The target was a cytoplasmic protein from Bacteroidota, possibly a single domain of it: MDSSILLDLVKVRMYFGKYKGRLLCDLPVSYLEWFAAKGWPPGKLGQQLATIYEIKLNGLEDLLKPLRRG

The starting nanobody, numbered sequentially rather than by an antibody scheme, was: QVQLQESGGGLVQAGGSLRLSCAASGNISSLNAIGWYRQAPGKERELVASITSDGRTYYADSVKGRFTISRDNAKNTVYLQMNSLKPEDTAVYYCAALRLFPPEYSDYGPGVSAYWGQGTQVTVSS

All structures and changes in binding described here were predicted by computation, not measured.

## Trial 1

Introducing I34F+Y58R into the starting nanobody impaired predicted binding. Position 34 in CDR1 only grazed target L63 with either side chain. In CDR2, R58 kept the tyrosine's packing against target K65 and P66, but brought a positive charge close to target R69. Repulsion may have contributed, although the two substitutions were not tested separately.

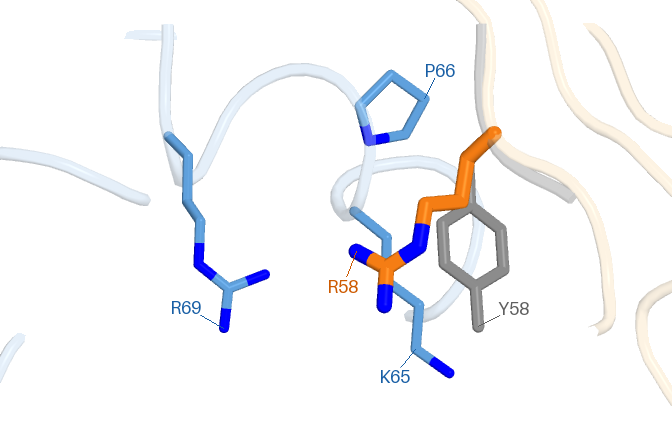
Y58R beside target K65, P66 and R69, with the old side chain gray, the new one orange and target residues blue. Each close-up shows one of several predicted models, with close polar atoms joined by dashes; only those that persist from model to model count as bonds in the text.

## Trial 2

N32S+T52I+E104Y gave a tighter predicted binder than the starting design. In CDR1, S32 settled against target L6, which asparagine had only brushed. I52 in CDR2 kept threonine's contacts with target P66 and L67, offering a more hydrophobic surface to these nonpolar residues. In CDR3, Y104 packed against target I5, where glutamate had made no lasting contact. Together these gains apparently outweighed weaker packing by binder R56 and P103, and all three substitutions were carried forward.

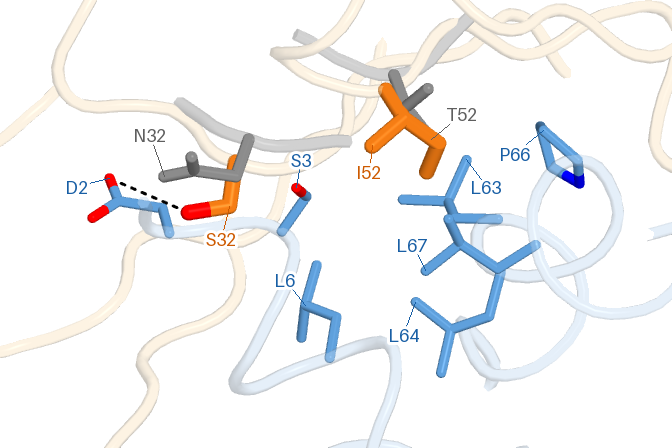
T52I and N32S, with target residues including L6, P66 and L67.

## Trial 3

Relative to the best design so far, predicted affinity decreased after P110T+Y115R, both in CDR3. T110 kept proline's contact with target A50 but not with E54, while position 115 remained marginal to target L60. Binder G111 lost its backbone hydrogen bond to target T51, and binder V112 came away from target I55. The loop may have seated less well, though either substitution could have been responsible.

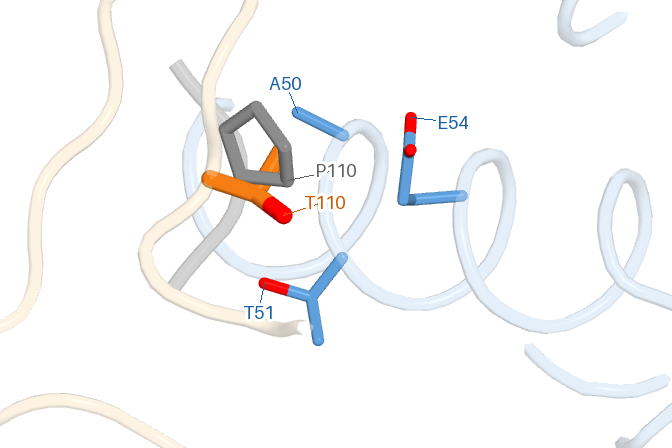
P110T near target A50, T51 and E54.

## Trial 4

S30D+S32D+A97T severely impaired predicted binding. D30 stayed clear of the target, and T97 in CDR3 was as peripheral as alanine had been. D32 still lay against target L6, but a carboxylate beside a leucine and near the acidic target D2 was plausibly costly. Binder A96, L100 and G111 also lost contacts with target L60, D2 and T51, respectively.

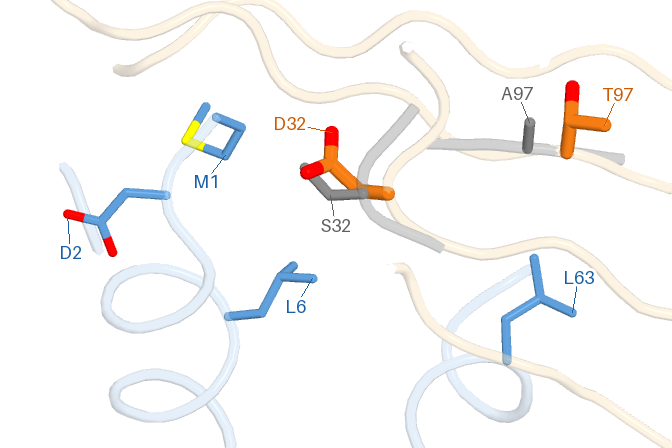
S32D and A97T with target M1, D2, L6 and L63.

## Trial 5

With G35S+P103T+Y105K, the nanobody was predicted to bind far more loosely than the best design so far. In CDR3, K105 lost the backbone hydrogen bond that Y105 had made to target Q47, and T103 only skimmed that residue. S35 gained packing against target L63, but binder Y37 and S50 lost their hold on it. Adding a side chain at position 35 may have crowded them out.

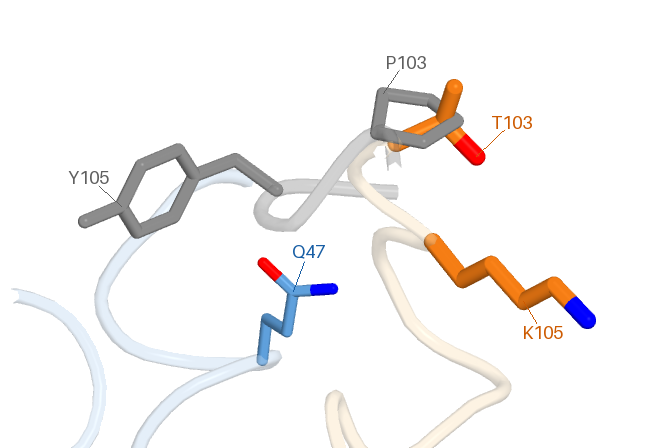
Y105K and P103T near target Q47, with the old binder laid onto the new pose.

## Trial 6

Modelled affinity fell following R56L+Y105S+P110Y. Like the arginine, L56 in CDR2 hardly engaged target P66 and L67. S105 gave up the backbone hydrogen bond to target Q47, although binder Y108 formed one. The bulky Y110 traded target A50 and E54 for packing on I5 and T51 and a backbone hydrogen bond to T51. Binder L100 lost target D2 and I5, and G111 lost its bond to T51, suggesting that the new contacts displaced existing ones.

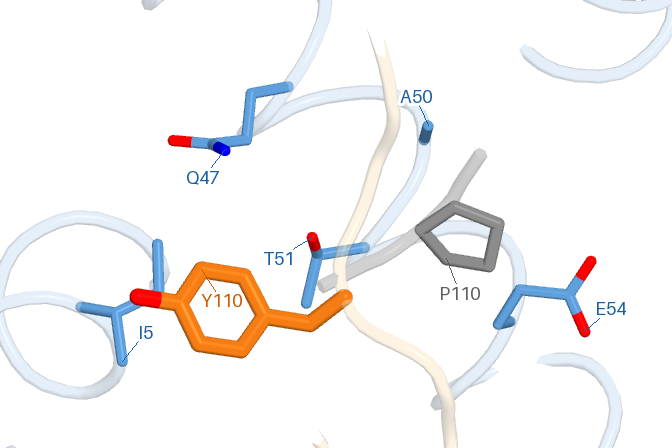
P110Y among target I5, Q47, A50, T51 and E54.

## Trial 7

R56T+L100A+Y105F had essentially no effect on predicted binding and was not kept. In CDR3, A100 retained target L6 but no longer reached D2 or I5, and F105 lost the bond to target Q47. Binder S50 also lost its hydrogen bond to the target L63 backbone. New packing of T56 on target P66 and a hydrogen bond from binder Y58 to target K65 may have compensated.

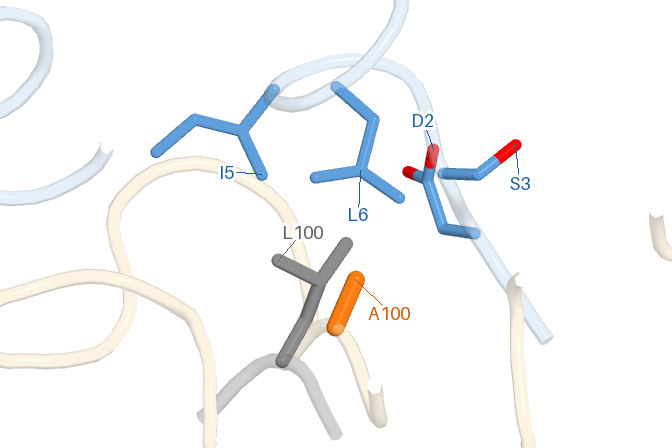
L100A beside target D2, S3, I5 and L6.

## Trial 8

T57V+Y105W was predicted to bind about as tightly as the best design so far, which stayed in place. V57 in CDR2 lost a backbone hydrogen bond to target R69, and W105 lost the one to target Q47, while binder R56 gained packing on target L67. Neither bond appeared essential. Like phenylalanine, tryptophan kept position 105 aromatic, which may have mattered more to the loop's shape than to direct contact.

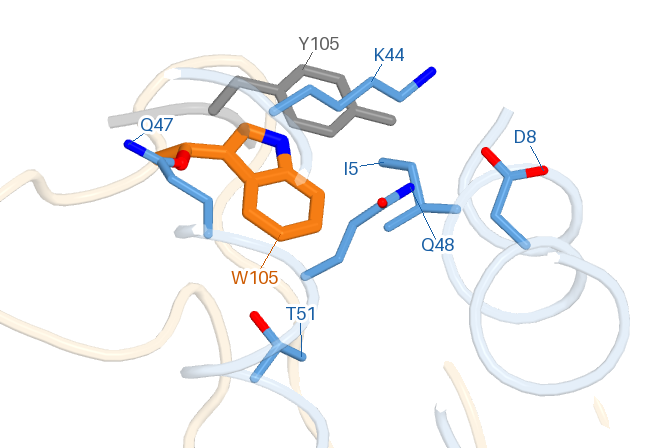
Y105W with target residues including K44, Q47, Q48 and T51.

## Trial 9

Predicted affinity decreased with S53F+G111Q. In CDR2, F53 packed against target S3, L6, L7 and L67, a largely hydrophobic patch on which serine had made little contact. However, Q111 lost glycine's backbone hydrogen bond to target T51, binder P110 left target E54, and framework W116 lost its bond to the target N58 backbone. Replacing glycine may have distorted CDR3 enough to mask any benefit from the phenylalanine.

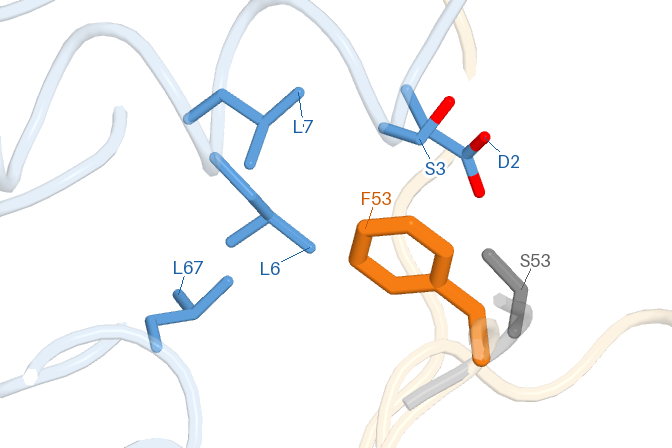
S53F against target D2, S3, L6, L7 and L67.

## Trial 10

When introduced into the best design so far, I34T+P110S improved predicted binding, and both substitutions were carried forward. T34 remained at the fringe of target L63. S110 kept target A50 but lost E54, binder G111 lost its bond to target T51, and binder R56 gained packing on target L67. These contacts did not explain the improvement. The same two losses had accompanied P110T+Y115R, so they were unlikely to be the whole reason for that decline.

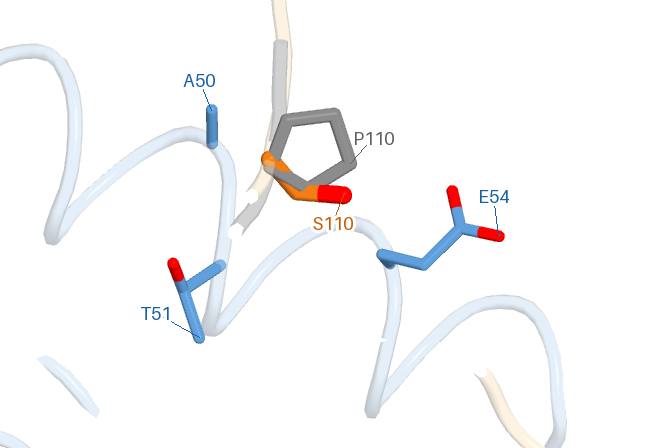
P110S near target A50, T51 and E54.

## Trial 11

D54N+Y58V, both in CDR2, gave a looser predicted binder than the new best design. D54 had packed against target S3 and hydrogen-bonded to it, whereas the neutral N54 made no lasting contact. Binder S32 also lost a hydrogen bond to target D2. V58 still met target K65 and P66, though with a smaller side chain. The weakened grip on the target's N-terminal helix was a plausible cause.

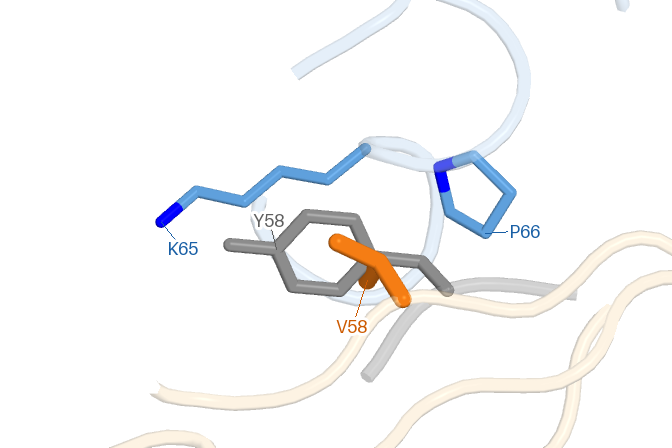
Y58V against target K65 and P66.

## Trial 12

Against the best design so far, computed affinity dropped after S32L+D54V+A114S. L32 still packed on target L6 but could not supply serine's hydrogen bond to target D2, and V54 lost target S3. In CDR3, S114 kept its packing on target N58 and added backbone and side-chain hydrogen bonds to target E54. That gain apparently did not offset the polar contacts lost near the target's N-terminus.

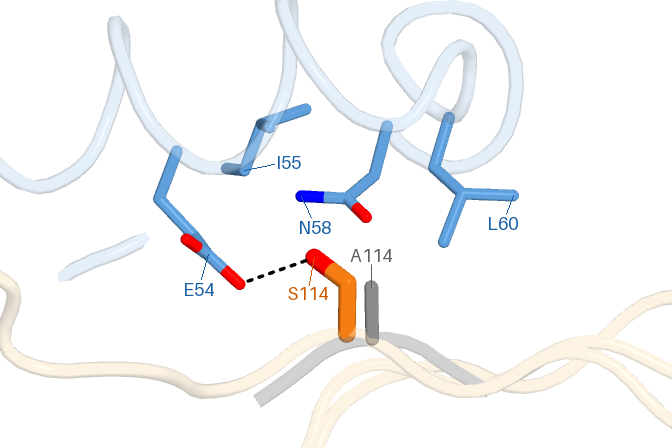
A114S with target E54, I55, N58 and L60.

## Trial 13

D54S+L100K weakened predicted binding. S54 did not reproduce aspartate's contacts with target S3. K100 stayed against target D2 but abandoned I5 and L6, a hydrophobic pair poorly suited to a charged side chain. Binder S32 and S50 also lost their hydrogen bonds to target D2 and L63, so the decline could not be assigned to one site.

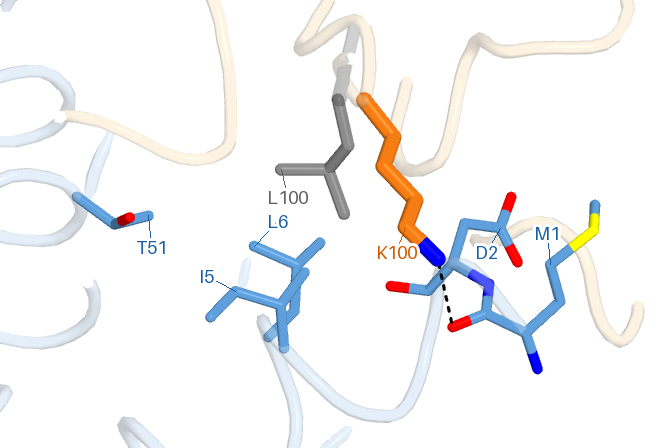
L100K among target M1, D2, I5, L6 and T51.

## Trial 14

L98K+A114L, both in CDR3, was predicted to bind far more loosely than the best design so far, and could not be placed reliably on the target. L98 had rested against the hydrophobic target residues I55, L60 and L63, and A114 against N58. Burying a lysine in that patch would probably be costly, and the larger L114 may have added crowding, but the uncertain structure confirmed neither idea.

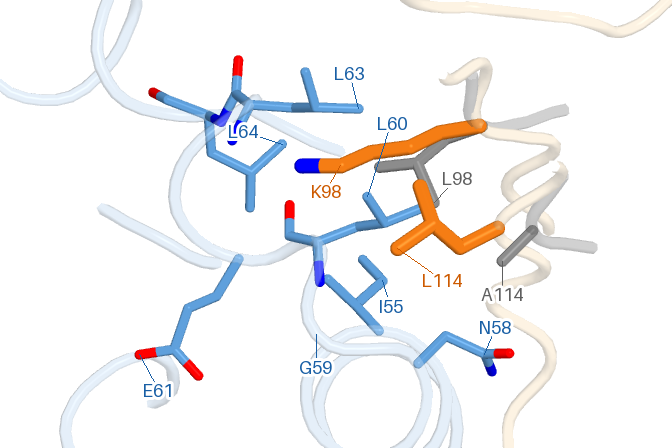
L98K and A114L, laid onto the earlier design's pose, near target I55, N58, L60 and L63.

## Trial 15

Predicted affinity declined following R56Q+Y104D+Y105I. Q56 gave up arginine's packing on target L67. D104 lost the tyrosine's contact with target I5, consistent with this position suiting an aromatic ring better than an acid. I105 made no stable contact, though Y105 had only grazed target Q47 in the best design so far. New packing of binder I52 on target L6 did not appear to compensate.

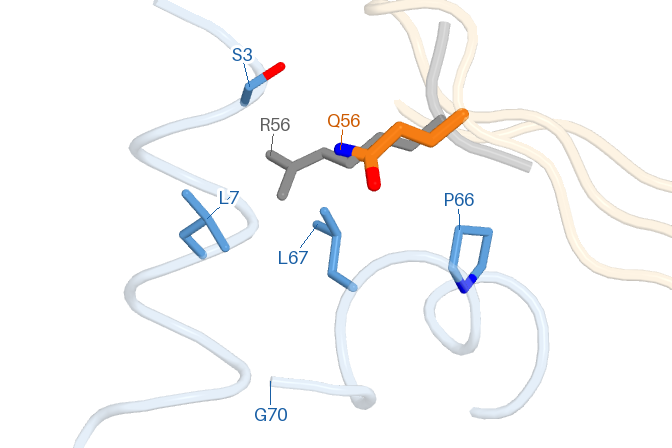
R56Q near target S3, L7, P66, L67 and G70.

## Trial 16

S50G+L100V left predicted binding about the same and was not adopted. G50 in CDR2 lost serine's hydrogen bond and packing at target L63, but framework L47 gained contact with that residue. V100 kept the hydrophobic contacts with target I5 and L6 while losing D2. Binder S32 lost its bond to target D2 and G111 regained its bond to target T51, so the changes may have balanced out.

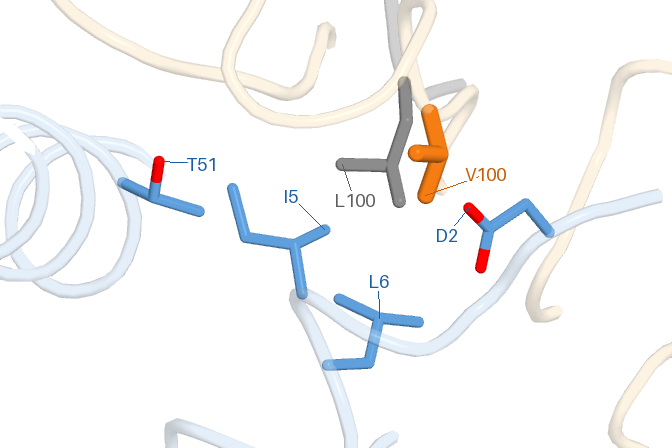
L100V beside target D2, I5, L6 and T51.

## Trial 17

D54G+S110D+G111T produced a looser predicted binder than the best design so far. G54 lost target S3, D110 lost target A50, and T111 made no lasting contact. Binder Y104 also left target I5. The result may have reflected both the missing aspartate in CDR2 and a rearranged CDR3.

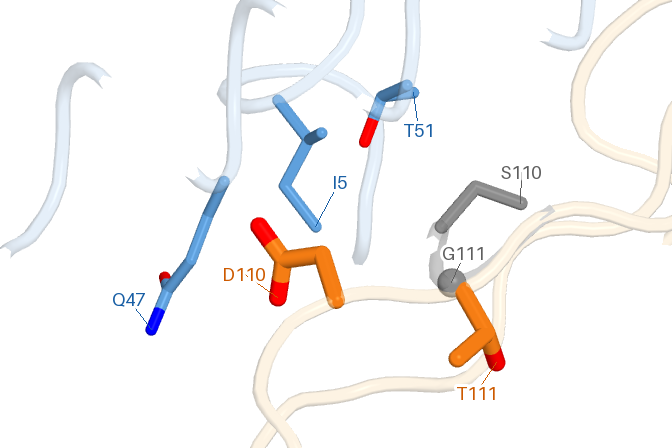
S110D and G111T near target I5, Q47 and T51, with the old binder laid onto the new pose.

## The final design

The best design overall came from trial 10 and carried N32S+I34T+T52I+E104Y+P110S. It had a confidently modelled interface and was predicted to bind far better than the starting nanobody.

Its sequence was: QVQLQESGGGLVQAGGSLRLSCAASGNISSLSATGWYRQAPGKERELVASIISDGRTYYADSVKGRFTISRDNAKNTVYLQMNSLKPEDTAVYYCAALRLFPPYYSDYGSGVSAYWGQGTQVTVSS

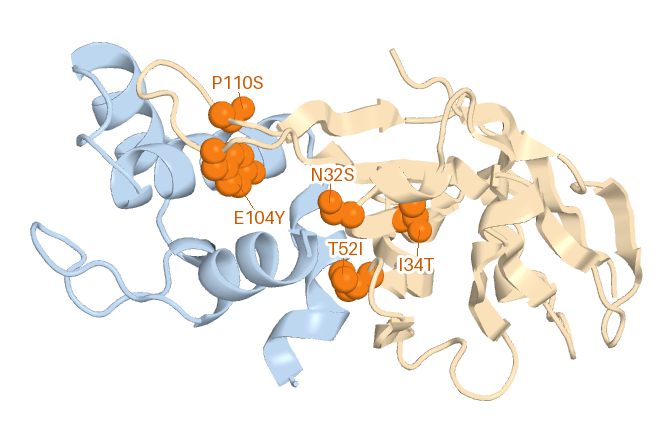
The whole final complex, with the target pale blue, the binder pale orange and side chains that differ from the start as orange spheres.

## What the target wants

The predictions favored hydrophobic cover for target I55, L60 and L63, supplied by binder Y37, A96, L98, V112 and W116, with W116 also hydrogen-bonding to the target N58 backbone. Binder I52 and Y58 provided nonpolar and aromatic packing on the target's K65 to L67 stretch.

At the target's N-terminal helix, the predictions favored S32 and D54 as hydrogen-bonding partners for target D2 and S3, and Y104 against target I5. Every variant that replaced binder D54 had weaker predicted binding. Binder position 100 appeared to tolerate smaller nonpolar side chains, while position 105 fared best when aromatic. Serine at 110 accompanied a gain, and glycine at 111 seemed worth keeping.

The predictions argued against charge at binder positions 32, 98 and 100, an acid at 104, and arginine at 58 near target R69. They also disfavored added bulk or new contacts that came at the expense of neighboring interactions. Because every trial combined substitutions, these preferences for individual positions remain inferences.